The surface this nanobody covers runs across a face of beta strands, over the neighbouring loops and the edge of a helix, and out along a C-terminal tail ending in two glycines. It belongs to the molybdopterin synthase sulfur carrier subunit from Bacteroidota.

Target: MIIKVLLFGVLAEKAGKEELKIENISSLDELNKHINDKYPSFKNIQFRFSVNRILISGNKKLKEGDEVAMLPPFAGG

Starting nanobody: EVQLVESGGGLVQPGGSLRLSCAASGRSISTFPVGWFRQAPGQEREFVALIFSLIGVADYSDSAKGRFTISRDNAKNTVYLQMNSLKPEDTGVYFCAAQSRSRVSDVYWGQGTQVTVSS

Modelled complex:
Amino acid sequence: MIIKVLLFGVLAEKAGKEELKIENISSLDELNKHINDKYPSFKNIQFRFSVNRILISGNKKLKEGDEVAMLPPFAGG
Amino acid sequence: EVQLVESGGGLVQPGGSLRLSCAASGRSISTFPVGWFRQAPGQEREFVALIFSLIGVADYSDSAKGRFTISRDNAKNTVYLQMNSLKPEDTGVYFCAAQSRSRVSDVYWGQGTQVTVSS
């Protein structure tokens, strides 16, 4: 199962890219754990998840082809 | 480089509505996260609403949530802020800003539009 993850703002800056493709993840909690392990520089950055363009406040099951975005606040403000 | 021009401000009674426009030139508005901020006299500029590039997801301050709606019209290269149920505490200068998706130091501000909510 492959999940597309869009990066914005400081997250895209730190990763050096605007998109990730991540395998074998079936929930936002699993994705968050993977991100924390792979991108430790993200741990001090506030952001929210969206799934298929809907903001999500908690855990959510993911399916093949889902679009996840990691959405930090507008910088400077 | 992008240039932003706000319009649609004015004097309105409490409970009224206004729609602000942020017209962009130079580059397509769809390539930027775009935000609205406001500043009352003697106060710091505060976040009101944000719409993310590409995906069009919107986020709002607590004071705006439920009353204000941000939207984008790519054909007109314009971002809107629909403000309903306006209160005197919404009075201030409203600014739009566009930020590069991946270079957070690149921020472009408009000059602002005055919104006054009073009887």
């Amino acid at each position: 199962m492959i999940i597309k993850v869009l990066l914005f703002g400081v997250l895209a800056e730190k990763a050096g890219k605007e998109e990730l493709k991540i395998e074998n993840i079936s929930s936002l909690d699993e994705l968050n754990k993977h991100i924390n392990d792979k991108y430790p520089s993200f741990k001090n950055i506030q952001f929210r998840f969206s799934v298929n363009r809907i903001l999500i406040s908690g855990n959510k099951k993911l399916k093949e082809g889902d679009e996840v975005a990691m959405l930090p606040p507008f910088a400077g403000g | 480089e992008v240039q932003l021009v706000e319009s649609g401000g004015g004097l309105v009674q409490p409970g009224g509505s206004l729609r602000l426009s942020c017209a962009a030139s130079g580059r397509s508005i769809s390539t930027f996260p775009v935000g609205w901020f406001r500043q009352a006299p003697g106060q710091e500029r505060e976040f009101v609403a944000l719409i993310f590039s590409l995906i069009g997801v919107a986020d709002y301050s607590d004071s705006a949530k439920g009353r204000f709606t941000i939207s984008r019209d790519n054909a007109k290269n314009t971002v809107y802020l629909q403000m309903n149920s306006l209160k005197p505490e919404d009075t201030g200068v409203y600014f739009c800003a566009a930020q590069s998706r991946s270079r957070v130091s690149d921020v472009y501000w408009g000059q602002g539009t005055q919104v006054t909510v009073s009887s």

Nothing here is measured in a lab: the structures are predicted, and each effect is judged by how a model rates the interface. Numbering is sequential along each chain, not by an antibody scheme. Each trial edits the template, the best binder so far.

What happens with G35N/D59I, in CDR1 and CDR2? Result: the modelled interface deteriorates. In the template, Gly35 grazes the target's Phe74, and Asp59 forms a salt bridge with the target's Arg48. Isoleucine cannot pair charges and asparagine needs more room, so either edit could be responsible. The variant has no reliable pose.

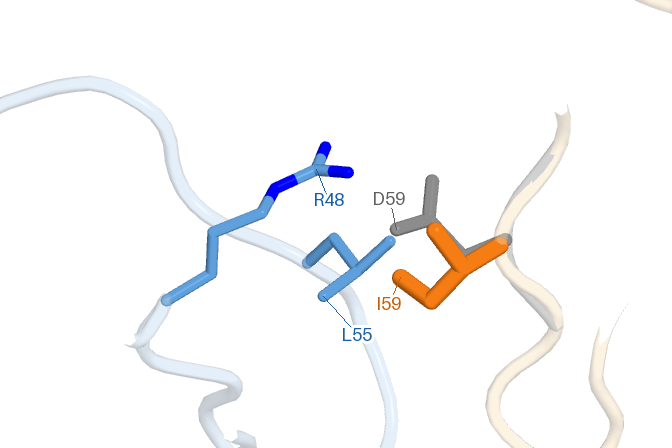
D59I, overlaid on the template's pose near the target's Arg48 and Leu55, with the old side chain gray, the new one orange and target residues blue. Each close-up shows one of several predicted models, with close polar atoms joined by dashes; a bond that most other predictions lack is treated as absent in the text.

How does Q99V fare in CDR3? Result: computed binding goes down sharply. Gln99 rests against the target's Phe74 and Ala75 and hydrogen-bonds to the Ala75 backbone. The model cannot place the variant with confidence, but valine's short, nonpolar side chain has no way to make that bond.

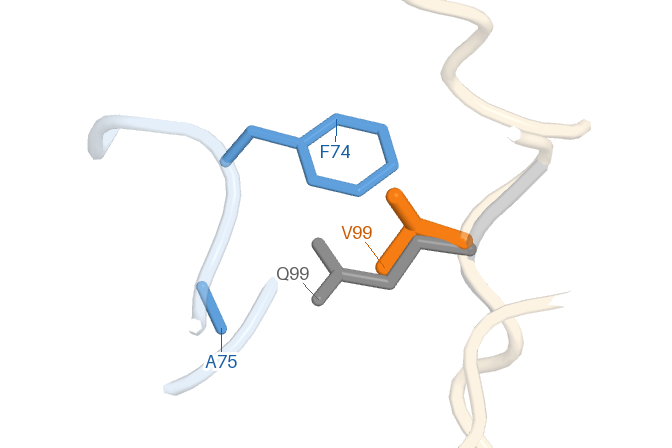
Q99V, overlaid on the template's pose beside the target's Phe74 and Ala75.

What about aromatic rings in CDR2 and CDR3, with I55Y/Q99F? Result: the pair underperforms in silico. The binder's Ile55 normally lies against the target's Phe8, Arg53 and Leu71. Tyrosine might crowd that spot, while phenylalanine at 99 lacks a hydrogen-bonding group. With two edits and an uncertain pose, the cause stays open.

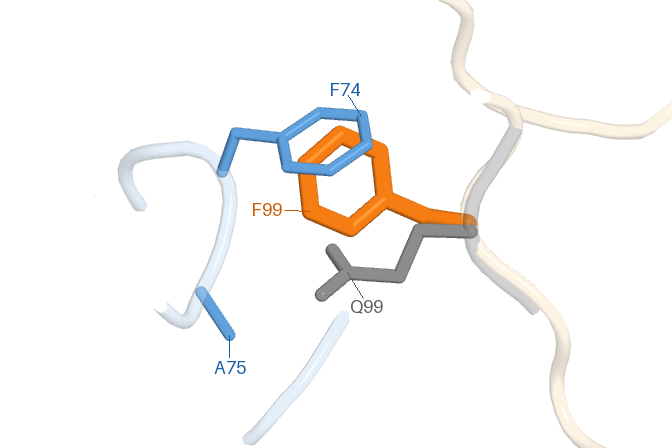
Q99F, overlaid on the template's pose beside the target's Phe74 and Ala75.

What does I55W/A97F do in the same loops? Result: it is predicted to diminish binding greatly. The binder's Ile55 already contacts the target's strand face, and its small Ala97 sits against the target's Phe74. Large rings may overfill either space, though no dependable structure emerges to show it.

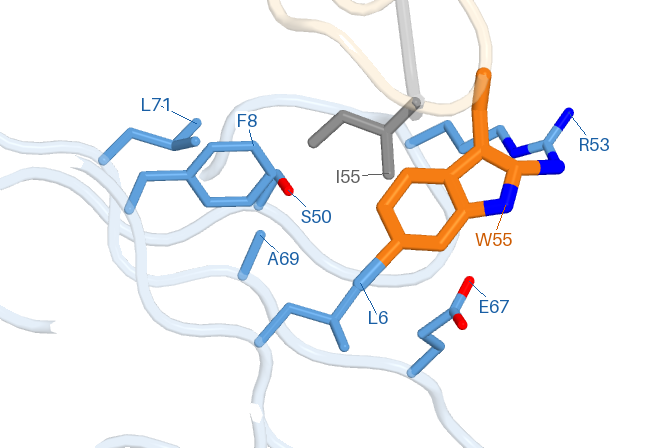
I55W among the target's Phe8, Arg53 and Leu71.

How does P33W/Q99F, in CDR1 and CDR3, compare? Result: computed binding goes down. The binder's Pro33 only brushes the target's Phe74, and tryptophan would demand far more space. Phenylalanine again removes the polar tip of the binder's Gln99. The pose is unresolved, and neither edit can be singled out.

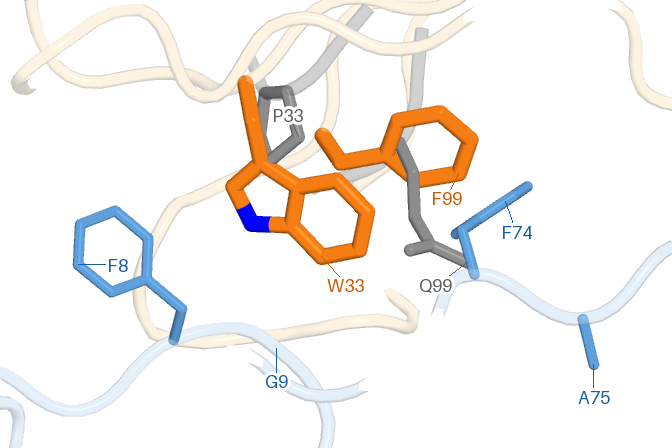
P33W/Q99F near the target's Phe8, Gly9, Phe74 and Ala75.

What follows from Q99R/S102R, both in CDR3? Result: the modelled interface deteriorates. The binder's Gln99 bonds to the target's tail, while its Ser102 touches and hydrogen-bonds to the target's Glu18. Arginine might seem a natural partner for glutamate, but it is much longer than serine. Without a trustworthy pose, we cannot say which replacement fits badly.

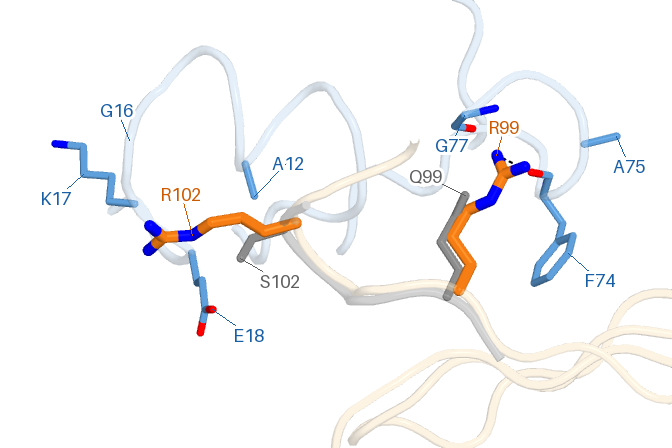
Q99R/S102R with the target's Glu18, Phe74 and Ala75.

What if R101G removes a CDR3 side chain? Result: the variant underperforms in silico. Arg101 forms a salt bridge with the target's Glu18, lies against Phe8 and Glu18, and hydrogen-bonds to the backbone of Leu7 and Glu18. Its own backbone bonds to that of the target's Gly9. Glycine could keep only that last link and adds flexibility, which may explain why no firm pose is found.

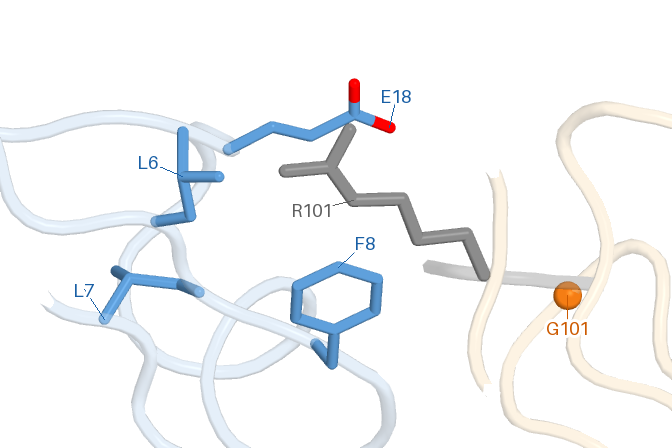
R101G, overlaid on the template's pose near the target's Leu7, Phe8 and Glu18.

How does V57A play out in CDR2? Result: computed binding goes down steeply. Val57 nestles against the target's Arg53, Leu55 and Leu71. The variant's placement is uncertain, but removing two methyl groups plausibly leaves a gap in this largely hydrophobic cluster.

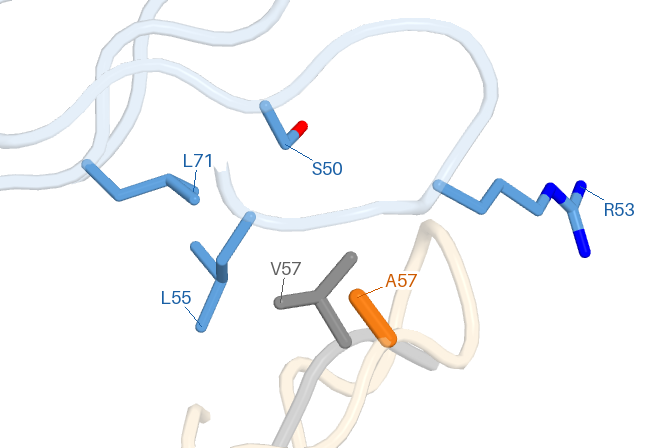
V57A near the target's Arg53, Leu55 and Leu71.

What about F52L/A58I, also in CDR2? Result: the pair is predicted to diminish binding. The binder's Phe52 presses on the target's Phe8 and Leu71, while its Ala58 just reaches the target's Leu55. Leucine gives up a flat aromatic face and isoleucine adds bulk. Either might matter, and the model settles on no clear arrangement.

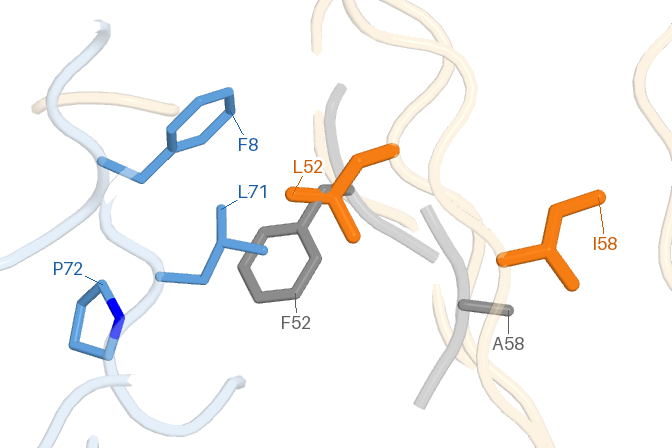
F52L/A58I with the target's Phe8, Leu71 and Pro72.

Where does R101W lead in CDR3? Result: the modelled interface deteriorates, with no convincing pose. Tryptophan could in principle cover the target's Phe8, but it cannot form a salt bridge with the target's Glu18. Taken with glycine, this suggests that the position needs arginine's charge and hydrogen bonds more than size alone.

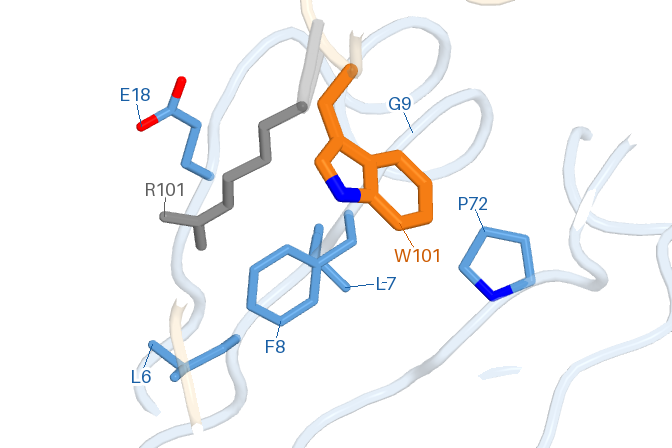
R101W near the target's Leu7, Phe8, Gly9 and Glu18.

What does L50K do in CDR2? Result: computed binding goes down. Leu50, along with the binder's Phe37 and Ala97, lines the space around the target's Phe74. Lysine would bring a charge into this nonpolar setting, probably at the cost of shedding water, though its position cannot be modelled reliably.

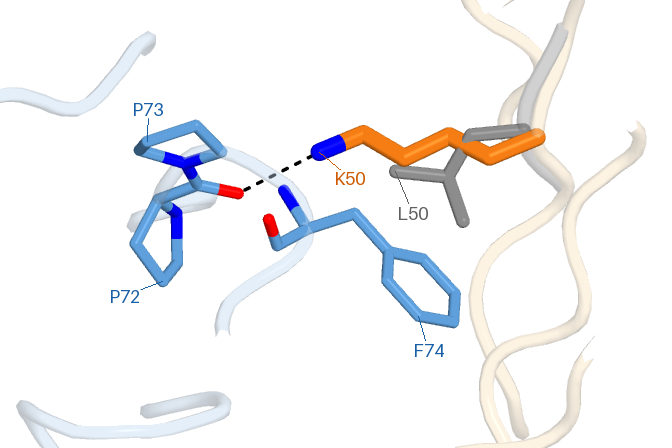
L50K beside the target's Pro72, Pro73 and Phe74.

How does P33D/Q99R fare, in CDR1 and CDR3? Result: it outperforms the template in silico by a wide margin. Arg99 keeps contact with the target's Phe74 and bonds to the backbone of Pro73 and Phe74 instead of Ala75, a role suited to arginine's several donors. The binder's Asp33 lightly touches the target's Phe8, Gly9 and Phe74. Elsewhere, the binder's Ile55 loses the target's Leu71, and its Val104 loses Ala75. Q99R underperforms alongside S102R, so context matters, and neither edit here earns sole credit. Both enter the template.

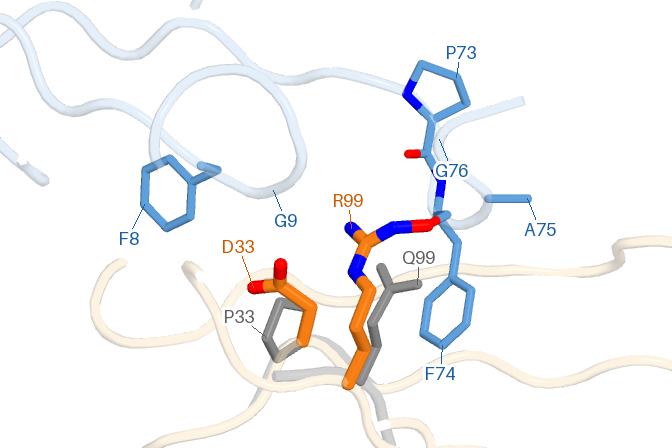
P33D/Q99R with the target's Phe8, Gly9, Pro73 and Phe74.

What comes of S53A in CDR2? Result: computed binding is essentially unchanged. Serine and alanine both only skim the target's Phe8, so the hydroxyl seems to contribute little. The template keeps serine.

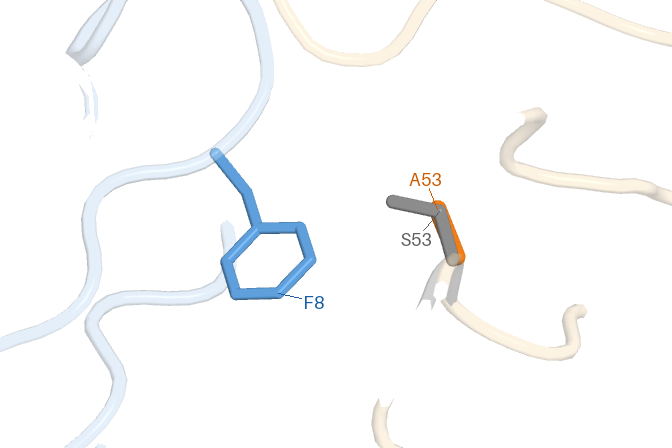
S53A beside the target's Phe8.

And what of I55L, an exchange of isomers in CDR2? Result: the modelled interface deteriorates markedly. Leucine meets the target's Phe8 and Arg53 just as isoleucine does, so the contacts do not explain the drop. Moving the branch one carbon outward may alter the fit or the loop's shape.

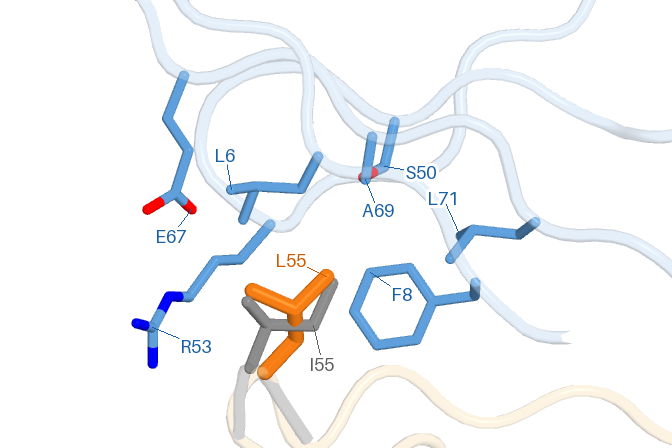
I55L among the target's Phe8, Arg53 and Leu71.

How does S53N/I55V compare in that loop? Result: it underperforms badly in silico. The binder's Asn53 still grazes the target's Phe8, and its Val55 still meets the target's Phe8 and Arg53. The unchanged partners offer no explanation, and the edits cannot be separated.

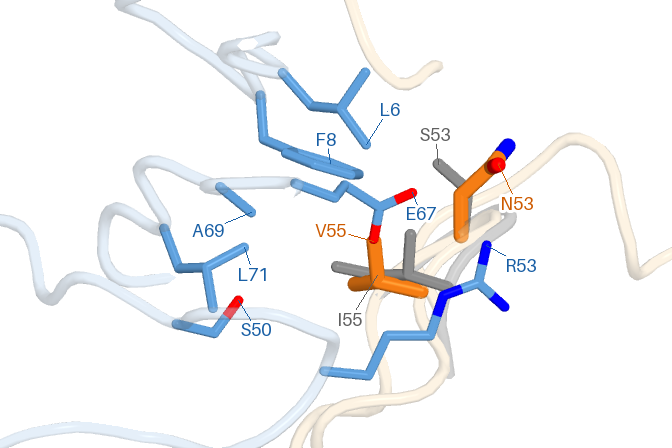
S53N/I55V near the target's Phe8 and Arg53.

What does F52K/I55F bring to CDR2? Result: it is predicted to diminish binding severely, leaving the pose in doubt. The template's Phe52 now covers the target's Phe8, Leu71 and Pro72, a nonpolar patch that seems ill suited to lysine. Phenylalanine also reshapes binder position 55, which is sensitive even to leucine, so both may contribute.

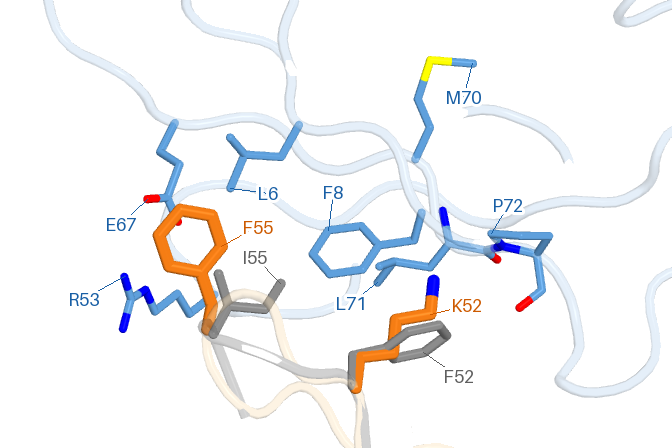
F52K/I55F, overlaid on the template's pose near the target's Phe8, Arg53, Leu71 and Pro72.

What happens with L50Y in CDR2? Result: computed binding goes down. Tyrosine retains leucine's contact with the target's Phe74, reaches Pro73 and hydrogen-bonds to the Pro72 backbone. However, the binder's Ala97 loses the target's Phe74. The larger ring may disturb how that residue is seated, outweighing the added bond.

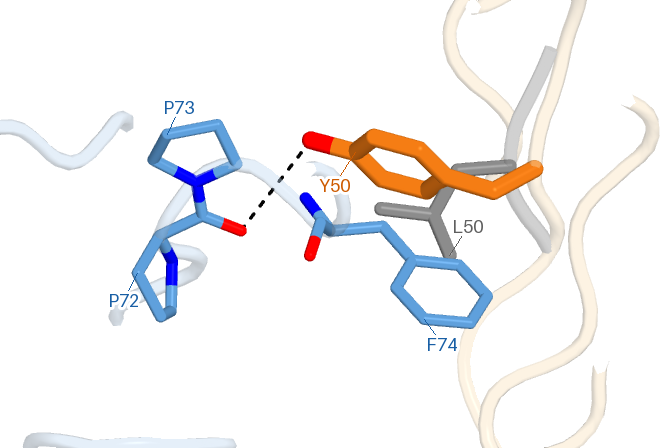
L50Y beside the target's Pro72, Pro73 and Phe74.

How about I55T in the same loop? Result: the modelled interface deteriorates. Threonine keeps the same target partners, Phe8 and Arg53, but is smaller and more polar. Since leucine also falls short, isoleucine's exact shape probably matters as well as its hydrophobicity.

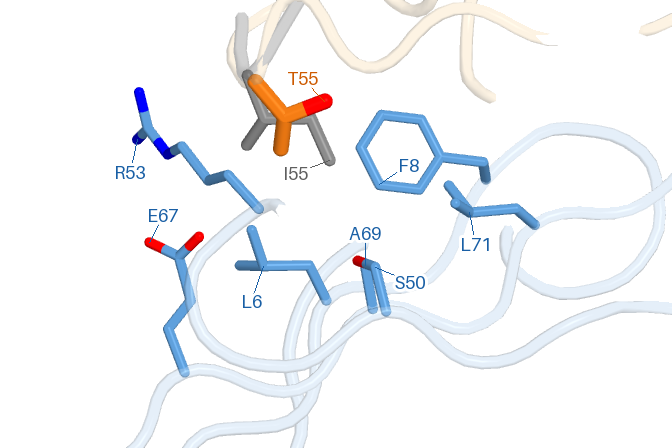
I55T among the target's Phe8, Arg53 and Leu71.

What does reversing a CDR3 charge with R99E do? Result: it is predicted to boost binding. Glu99 lies against the target's Phe74 and Ala75, trading arginine's bonds for ones to the backbone of Ala75 and Gly76, whose amide groups suit a carboxylate. The binder's Val104 regains the target's Ala75 and forms a backbone-to-backbone bond with Gly77, while its Val107 picks up Gly76. This longer hold on the tail plausibly explains the gain, and Glu99 joins the template.

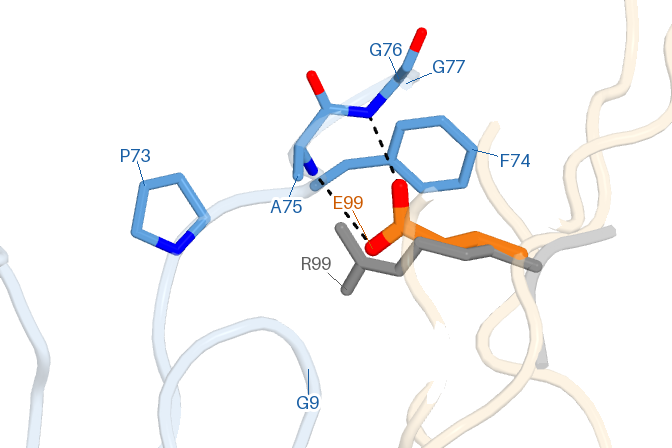
R99E beside the target's tail, from Pro73 to Gly77.

The best design overall therefore carries P33D/Q99E relative to the start. Its interface is confidently modelled, and its predicted binding is far better.

Final nanobody: EVQLVESGGGLVQPGGSLRLSCAASGRSISTFDVGWFRQAPGQEREFVALIFSLIGVADYSDSAKGRFTISRDNAKNTVYLQMNSLKPEDTGVYFCAAESRSRVSDVYWGQGTQVTVSS

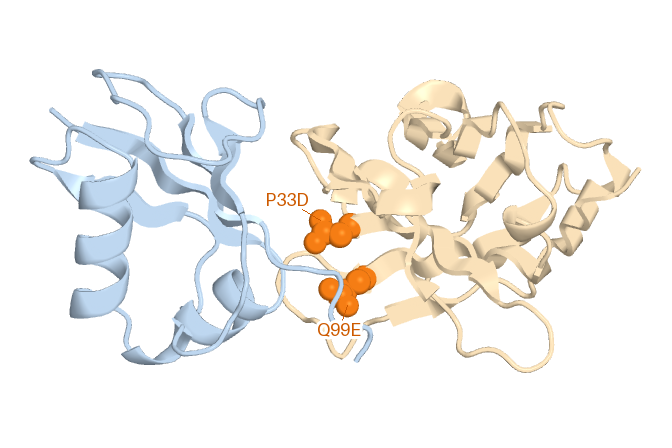
The final complex, with the target pale blue, the binder pale orange and the side chains that differ from the start as orange spheres.

So what does this target want from a binder? Around the target's Phe74, the predictions favor a nonpolar lining of binder Phe37, Leu50, Ala97 and Val107, with neither lysine nor tyrosine at 50. Along the tail, they favor a long polar side chain at binder position 99 that bonds to backbone, best of all glutamate with Asp33 present, and Val104 alongside.

On the target's Phe8, Arg53, Leu55 and Leu71, they favor the binder's Phe52, Ile55 and Val57, whose precise shapes appear to count. The target's Glu18 is best met by binder Arg101, supported by Ser102, and the target's Arg48 is paired with binder Asp59, although neither Ser102 nor Asp59 is tested alone. The predictions argue against shrinking binder Val57, replacing Ile55 even conservatively, giving up Arg101, or putting a nonpolar side chain at 99.